# Design review: a minibinder for a sugar phosphate isomerase/epimerase

The starting design is a 64-residue minibinder with no reliably modelled position on its target, a sugar phosphate isomerase/epimerase from Eubacteriales (possibly one domain of it). All structures and binding outcomes here are computed, not measured.

Target: MKLVSFERLSVLNLHYFQYSLDYFLDRMVDLGIKNVELLGGHQGMWLDPNEYQDPEPILKKLQSRNLHCPVFTPQNCRFGYQFGVKEPELRKKTFGFFSNGIKLAAALGAKYMEANSGWGYWDEPEEEGLKRAIEMHQMLAEVAEQNNITIVAESLRPQESRIGYSLSQMKRLFDGVNHPNFKVMVDLTAMSVAGESIQDWFDVFGTENIAHAHFQDCNPYGHYIWGQGTRNLREDLEVMVKNGYEGYFTQELTDPAYYLDPFYYDKKNVQNLRMYMED

Starting binder: RPTVEQRANYLVASKDEQVGEYEGMTVDELAEIFADRVLSFPEEAEDKAEFKELFRERYREEYG

The predicted pose of the binder on its target:
Amino acid sequence: MKLVSFERLSVLNLHYFQYSLDYFLDRMVDLGIKNVELLGGHQGMWLDPNEYQDPEPILKKLQSRNLHCPVFTPQNCRFGYQFGVKEPELRKKTFGFFSNGIKLAAALGAKYMEANSGWGYWDEPEEEGLKRAIEMHQMLAEVAEQNNITIVAESLRPQESRIGYSLSQMKRLFDGVNHPNFKVMVDLTAMSVAGESIQDWFDVFGTENIAHAHFQDCNPYGHYIWGQGTRNLREDLEVMVKNGYEGYFTQELTDPAYYLDPFYYDKKNVQNLRMYMED
Amino acid sequence: RPTVEQRANYLVASKDEQVGEYEGMTVDELAEIFADRVLSFPEEAEDKAEFKELFRERYREEYG
Repeated sequence: MKLVSFERLSVLNLHYFQYSLDYFLDRMVDLGIKNVELLGGHQGMWLDPNEYQDPEPILKKLQSRNLHCPVFTPQNCRFGYQFGVKEPELRKKTFGFFSNGIKLAAALGAKYMEANSGWGYWDEPEEEGLKRAIEMHQMLAEVAEQNNITIVAESLRPQESRIGYSLSQMKRLFDGVNHPNFKVMVDLTAMSVAGESIQDWFDVFGTENIAHAHFQDCNPYGHYIWGQGTRNLREDLEVMVKNGYEGYFTQELTDPAYYLDPFYYDKKNVQNLRMYMED
Repeated sequence: RPTVEQRANYLVASKDEQVGEYEGMTVDELAEIFADRVLSFPEEAEDKAEFKELFRERYREEYG
């Protein structure tokens, strides 16, 4: 039974980090993929606080293959620039870095910049990191509005963040930011670690505020191809459809088992997704 | 395409990159999990025994 259009599938290039951008894009064409989520920080997609990669070479690579980049993902995990940062100089650089992420996203023709809560600091009250993350995202949401970008923030895992690994923490962030250009997204792995359901997220935020999805199998920590974790692909798609979700479904694969031969696993995963996604 | 040996060596070297799921597992448990994950297509099923043996050998060489 076909539940969604295959065109709504997007692929993040993260597991291709040991391959060129051209190789990744060619493999997407081979699979009939139309949409990619591009991760910054390698493959010639760099950002700095004061400048960023010339987008034109990247745009030419996309356009020549009839590919689109609806979501840009700056490097934002295990990284010095975080939304909950307290050090004044690093806070200024963080704002510059993510402002340039928004501008690069816009220049690539994206609608969204992927983000998160930040992680804060374990040696202070949670509320302090959350307050700073709210203030940072308020400022960045103004930049996003000026560039016709919507920021989409995902929850992380407890080993990644003090301040944004649960639905309730993300609700506090969302409510505090309170800006039309700041929304949330679901990540099936982070949800699974937190013991949360897709339906819980739609109940709390409403469909209009869940604008993107990282959509992969897990058990519960990993980001796996469908069939290698414990989730049910059909059931998860049915919940997304039932709630009226109209965004992209990004395949995010992060297990070392995939990195040496990522296309091989992409072929299997796309084969599984095509059981429920039609051209 | 990488060989069975190249894939085994890569995963031995990547042992510390996984958070939570693999912590505290024995080499035998890891060999089983990674063989199933790496060799997930039916046409590769015959290579699982070779992968597991190579993985165990390299793991013990690297980590004792």

Each step makes substitutions in the incumbent, the best binder so far, and is compared with it.

## 1. Positions 18 and 20

Q to F at position 18 and G to F at position 20 are together predicted to strengthen binding. The binder gains a defined pose, in which its F20 rests against target R157, Q159 and Y221, while its F18 only grazes target P256. Both are loop residues. A flat ring suits a tyrosine and long polar side chains, so F20 is the likelier contributor, though neither substitution is tested alone. Both are kept.

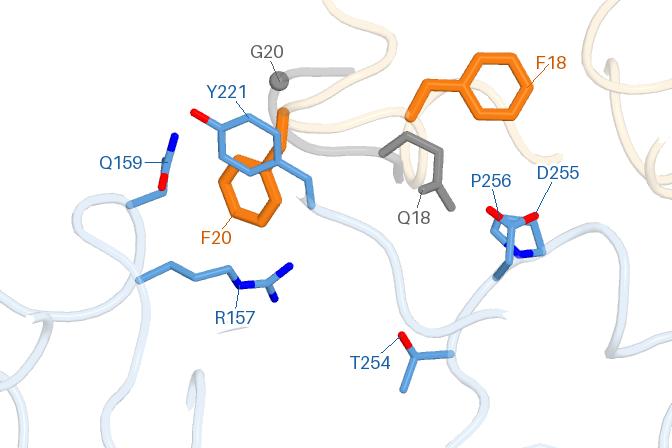
G to F at 20 and Q to F at 18 near target R157, Q159, Y221 and P256, with old side chains gray, new ones orange and target residues blue. Only one of the repeated predictions is pictured each time, with dashes for its possible hydrogen bonds; only those that persist from model to model count as bonds in the text.

## 2. Positions 11 and 41

Predicted binding weakens with L to A at position 11 and F to D at position 41. In the incumbent, L11 in the first helix covers target P256 and A257. Loop residue F41 lies against target Y264 and K268, with a backbone hydrogen bond to Y264. The variant has no dependable pose, plausibly because both substitutions remove nonpolar surface, and is dropped.

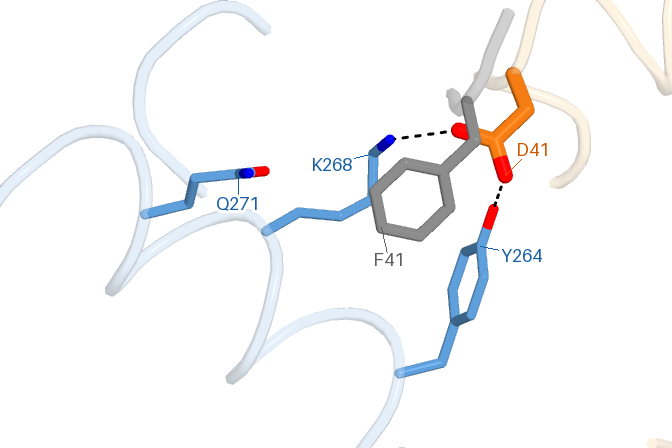
F to D at 41, with target Y264, K268 and Q271.

## 3. Position 1

R to I at position 1 is predicted to weaken binding. The binder's terminal arginine forms a salt bridge with target D261 and leans on target Y264. Isoleucine is shorter and uncharged, and with it the pose becomes uncertain. R1 stays.

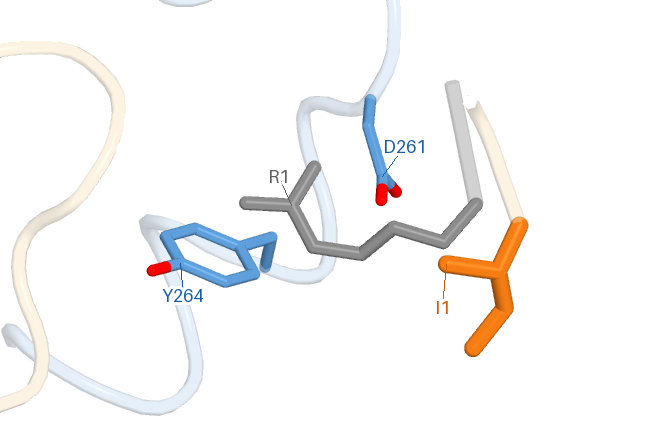
R to I at 1, with target D261 and Y264.

## 4. Position 1

With R to K at position 1, predicted binding is essentially unchanged. Lysine keeps no persistent contact with target D261 or Y264, so the salt bridge itself appears dispensable. A positive charge near D261, or simply a flexible polar terminus, may be enough. The incumbent stands.

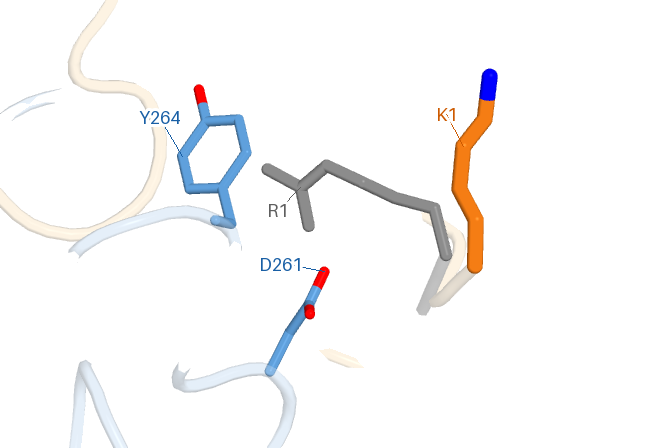
R to K at 1, with target D261 and Y264.

## 5. Positions 20 and 22

F to Y at position 20 with Y to V at position 22 is predicted to weaken binding sharply. Valine cannot make the hydrogen bond from binder Y22 to target D255, and tyrosine adds a hydroxyl to the ring that meets target R157, Q159 and Y221. Either could explain why the pose is no longer well defined. Neither is kept.

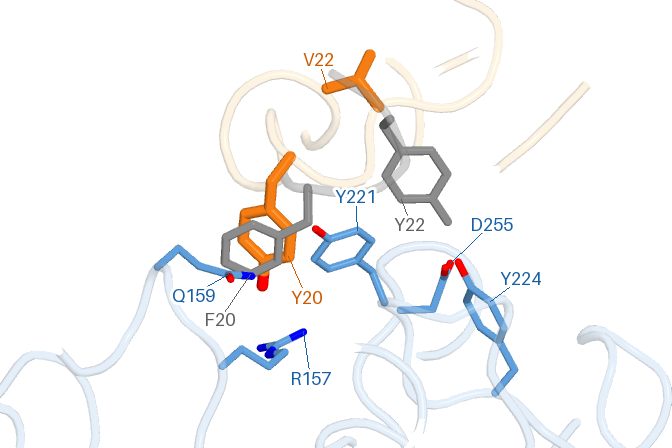
F to Y at 20 and Y to V at 22, with target R157, Q159, Y221 and D255.

## 6. Positions 6 and 20

Q to W at position 6 and F to Y at position 20 bring a large predicted loss of binding. Binder Q6, in the first helix, only brushes target L260, and the variant has no reliable pose. Tyrosine at 20 is common to this step and the previous one, which casts suspicion on its hydroxyl, but the bulky tryptophan could also be responsible. The pair is discarded.

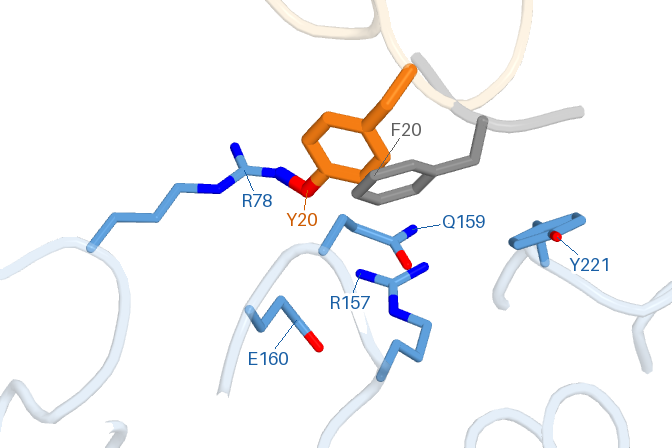
F to Y at 20, with target R157, Q159 and Y221.

## 7. Position 10

On its own, Y to I at position 10 is predicted to weaken binding greatly. From the first helix, binder Y10 hydrogen-bonds to target Q18 and nestles against that residue and target Y259 and L260. Isoleucine leaves the pose unresolved, suggesting that this site needs the ring's reach, its hydroxyl or both. Y10 remains.

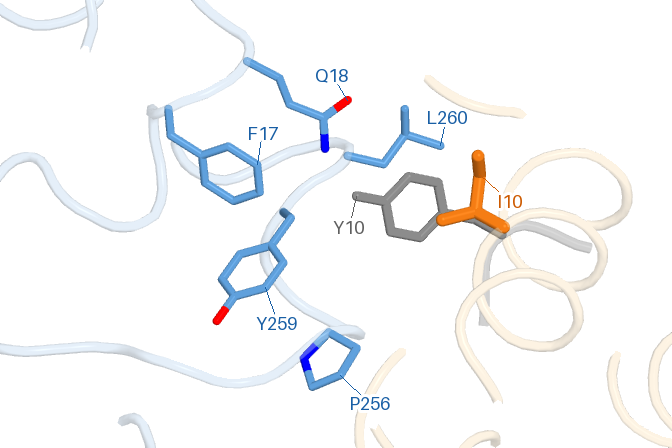
Y to I at 10, with target Q18, Y259 and L260.

## 8. Position 40

S to V at position 40 is predicted to strengthen binding. The serine, in the loop after the second helix, only skims target I225, Q228, Y264, Y265 and K268. Valine settles against the last three and makes a backbone hydrogen bond to Y264. Its methyl groups probably suit the tyrosine rings better than a hydroxyl does.

Binder R37 also gains a hydrogen bond to the backbone of target Q228, while binder E17, E21 and V38 lose packing on target P256, Y221 and A257, respectively. V40 joins the incumbent.

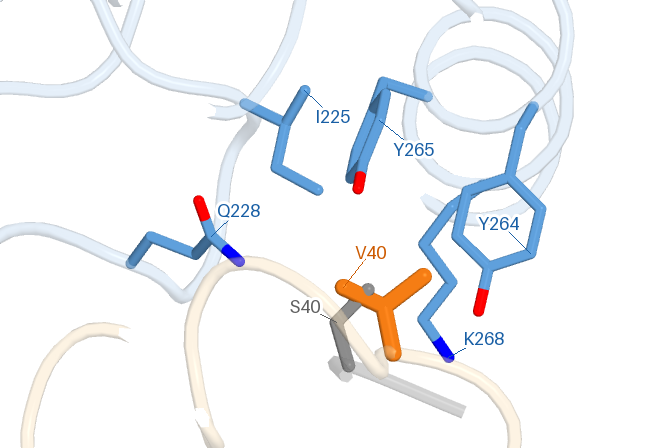
S to V at 40, with target Y264, Y265 and K268.

## 9. Positions 20 and 21

Predicted binding falls steeply with F to L at position 20 and E to R at position 21. Leucine loses the ring's contacts with target Q159 and Y221. Arginine retains the glutamate's hydrogen bond to target Y224 and adds a salt bridge to target D255. However, binder Y22 loses its hydrogen bond to D255, and binder R37 loses those to target Y224 and the Q228 backbone. The new charge pair may displace better interactions, though its effect cannot be separated from the leucine's. Both are rejected.

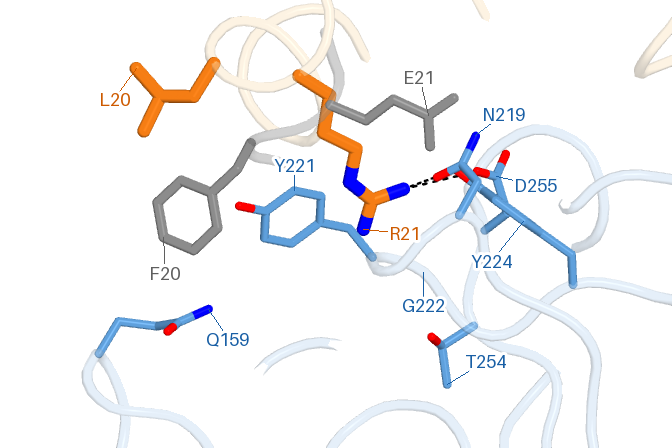
E to R at 21 and F to L at 20, with target Q159, Y221, Y224 and D255.

## 10. Positions 7 and 41

Together, R to F at position 7 and F to Y at position 41 are predicted to strengthen binding. In the first helix, position 7 trades packing on target Y264 and a hydrogen bond to target Y265 for a nonpolar contact with target L260, a natural partner for phenylalanine. Binder Y41 still lies on target Y264 and K268 but leaves K267.

Elsewhere, binder F20 regains target R157, and binder E21 shifts its packing from target Y224 to Y221, near the like charge of D255. Both substitutions carry forward.

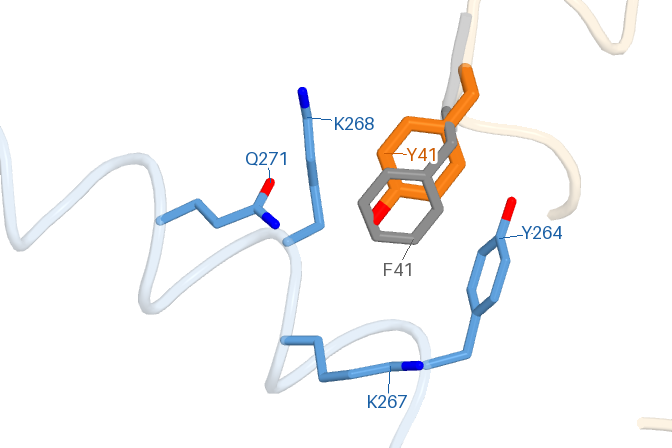
F to Y at 41, with target Y264, K267 and K268.

## 11. Positions 20 and 41

F to P at position 20 and Y to F at position 41 leave predicted binding about level. Proline keeps only target Y221 among the ring's partners, while F41 matches the tyrosine's contacts. Binder V19 now meets target Y221, and binder Y10 and S14 meet target P256, although Y10 loses target Q18. These new contacts or a stiffer loop may compensate, so position 20 need not be aromatic. The incumbent is retained.

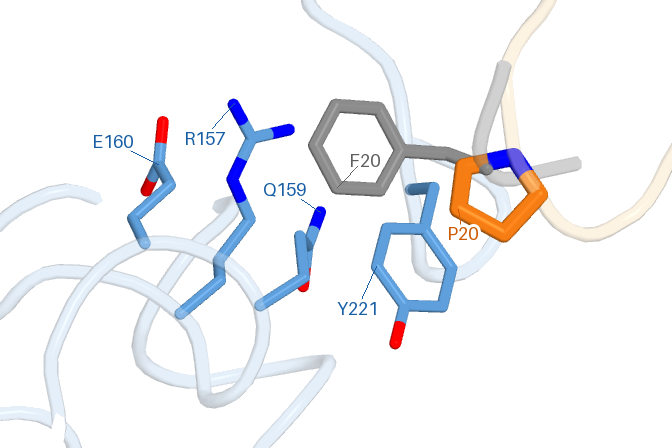
F to P at 20, with target R157, Q159 and Y221.

## 12. Positions 1 and 41

R to M at position 1 with Y to Q at position 41 is predicted to weaken binding. Methionine still touches target Y264 but cannot pair with target D261. Glutamine hardly reaches Y264 and loses target K268. The missing charge, the missing ring or both may matter, and neither substitution is adopted.

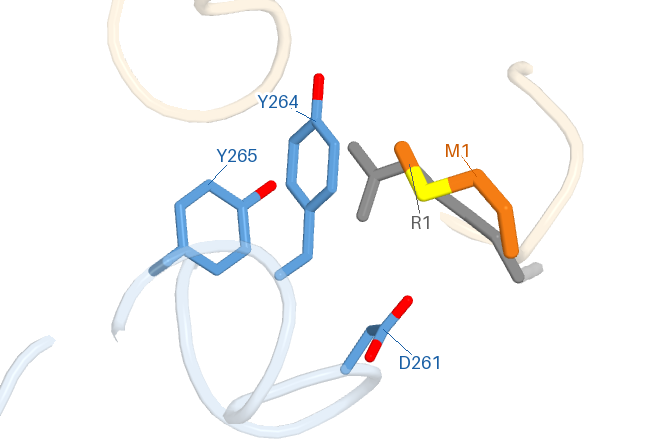
R to M at 1, with target D261 and Y264.

## 13. Position 41

Y to F at position 41 alone makes no appreciable difference to predicted binding. Either ring lies against target Y264 and K268, so the hydroxyl seems unnecessary. This points to F7 as the main source of the gain in step 10. Y41 stays.

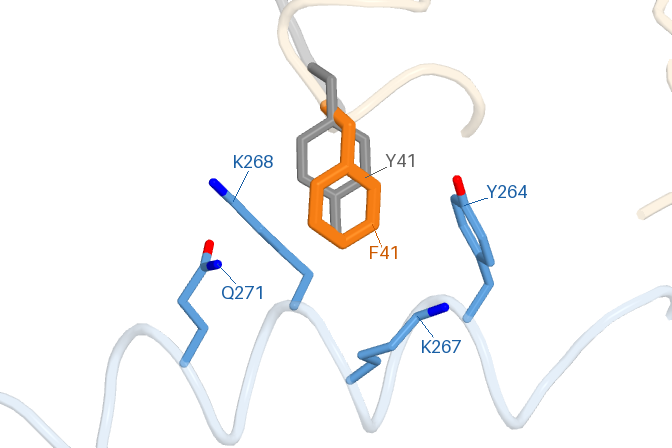
Y to F at 41, with target Y264 and K268.

## 14. Positions 17 and 44

Binding is predicted to weaken with E to Q at position 17 and E to Q at position 44. Binder residue 17, ending the first helix, still grazes target P256 and now also Y259. Loop residue 44 keeps its hydrogen bond to target Y264. The contacts do not explain the loss, though removing negative charge might. Both glutamates remain.

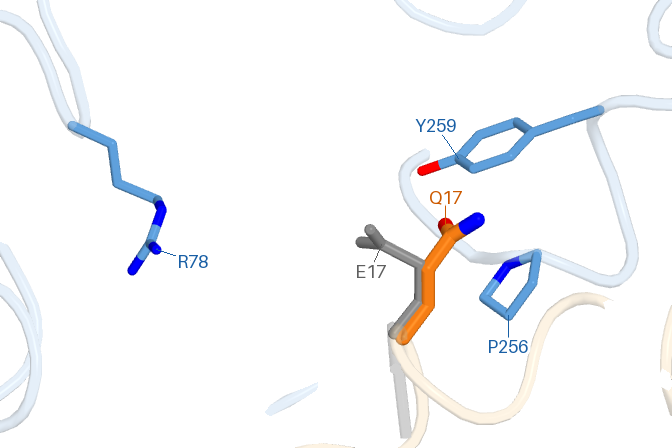
E to Q at 17, with target P256 and Y259.

## 15. Positions 38 and 40

V to L at position 38 and V to L at position 40 have little effect on predicted binding. Binder L38, in the second helix, preserves the valine's contact with target A257 and its backbone hydrogen bond to target Y265. L40 keeps the valine's partners and extends to target I225, while binder D36 loses a backbone hydrogen bond to target Q228. The extra bulk appears to fit without net benefit, and the valines stay.

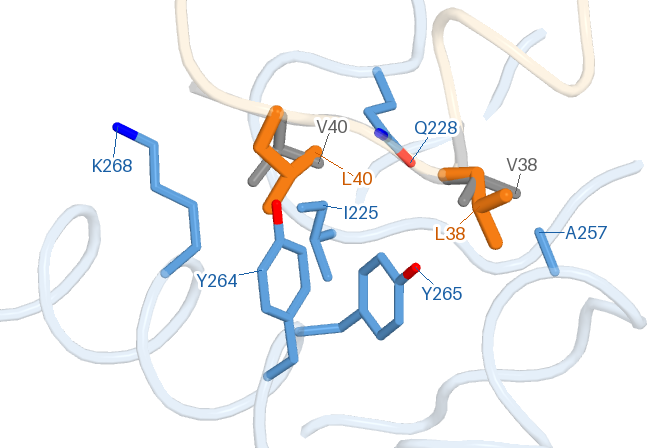
V to L at 40 and 38, with target I225, A257, Y264 and Y265.

## 16. Position 39

L to F at position 39 is predicted to strengthen binding. The leucine in this binder loop has no lasting target contact, and phenylalanine only brushes target Y264. Binder Y10 also loses its packing on target Q18. These contacts do not account for the gain, which might come from a better-supported loop. F39 is kept.

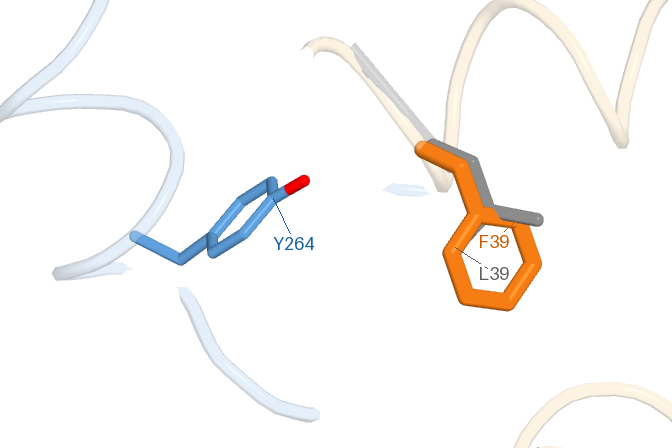
L to F at 39, with target Y264.

## The final design

The best design comes from step 16 and carries F7, F18, F20, F39, V40 and Y41. It has a confidently modelled interface and is predicted to bind far more strongly than the start.

Final binder: RPTVEQFANYLVASKDEFVFEYEGMTVDELAEIFADRVFVYPEEAEDKAEFKELFRERYREEYG

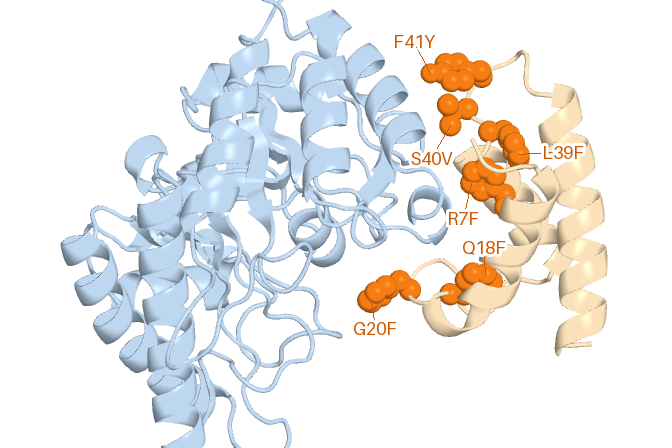
The final complex, with the target pale blue, the binder pale orange and side chains that differ from the start as orange spheres.

## What this target wants

The predictions favor nonpolar coverage of the target's P256 to K268 stretch. Binder F7 meets L260, Y10 meets Y259 and L260, and L11 meets P256 and A257. Valine or leucine suits positions 38 and 40, and either phenylalanine or tyrosine suits 41, against target Y264 and K268. Phenylalanine is favored at 39, for unclear reasons.

At target Y221, the predictions favor phenylalanine at binder position 20 and tolerate proline. They also support keeping the binder's polar contacts, Y10 to target Q18, Y22 to D255 and R37 to Y224 and Q228, with arginine or lysine at position 1.

The clearest substitutions to avoid are isoleucine at 1 or 10, each predicted to weaken binding alone. Tyrosine or leucine at 20, arginine at 21, valine at 22, tryptophan at 6, alanine at 11, methionine at 1, aspartate or glutamine at 41, and glutamine at 17 and 44 are disfavored too, but only on the evidence of paired substitutions.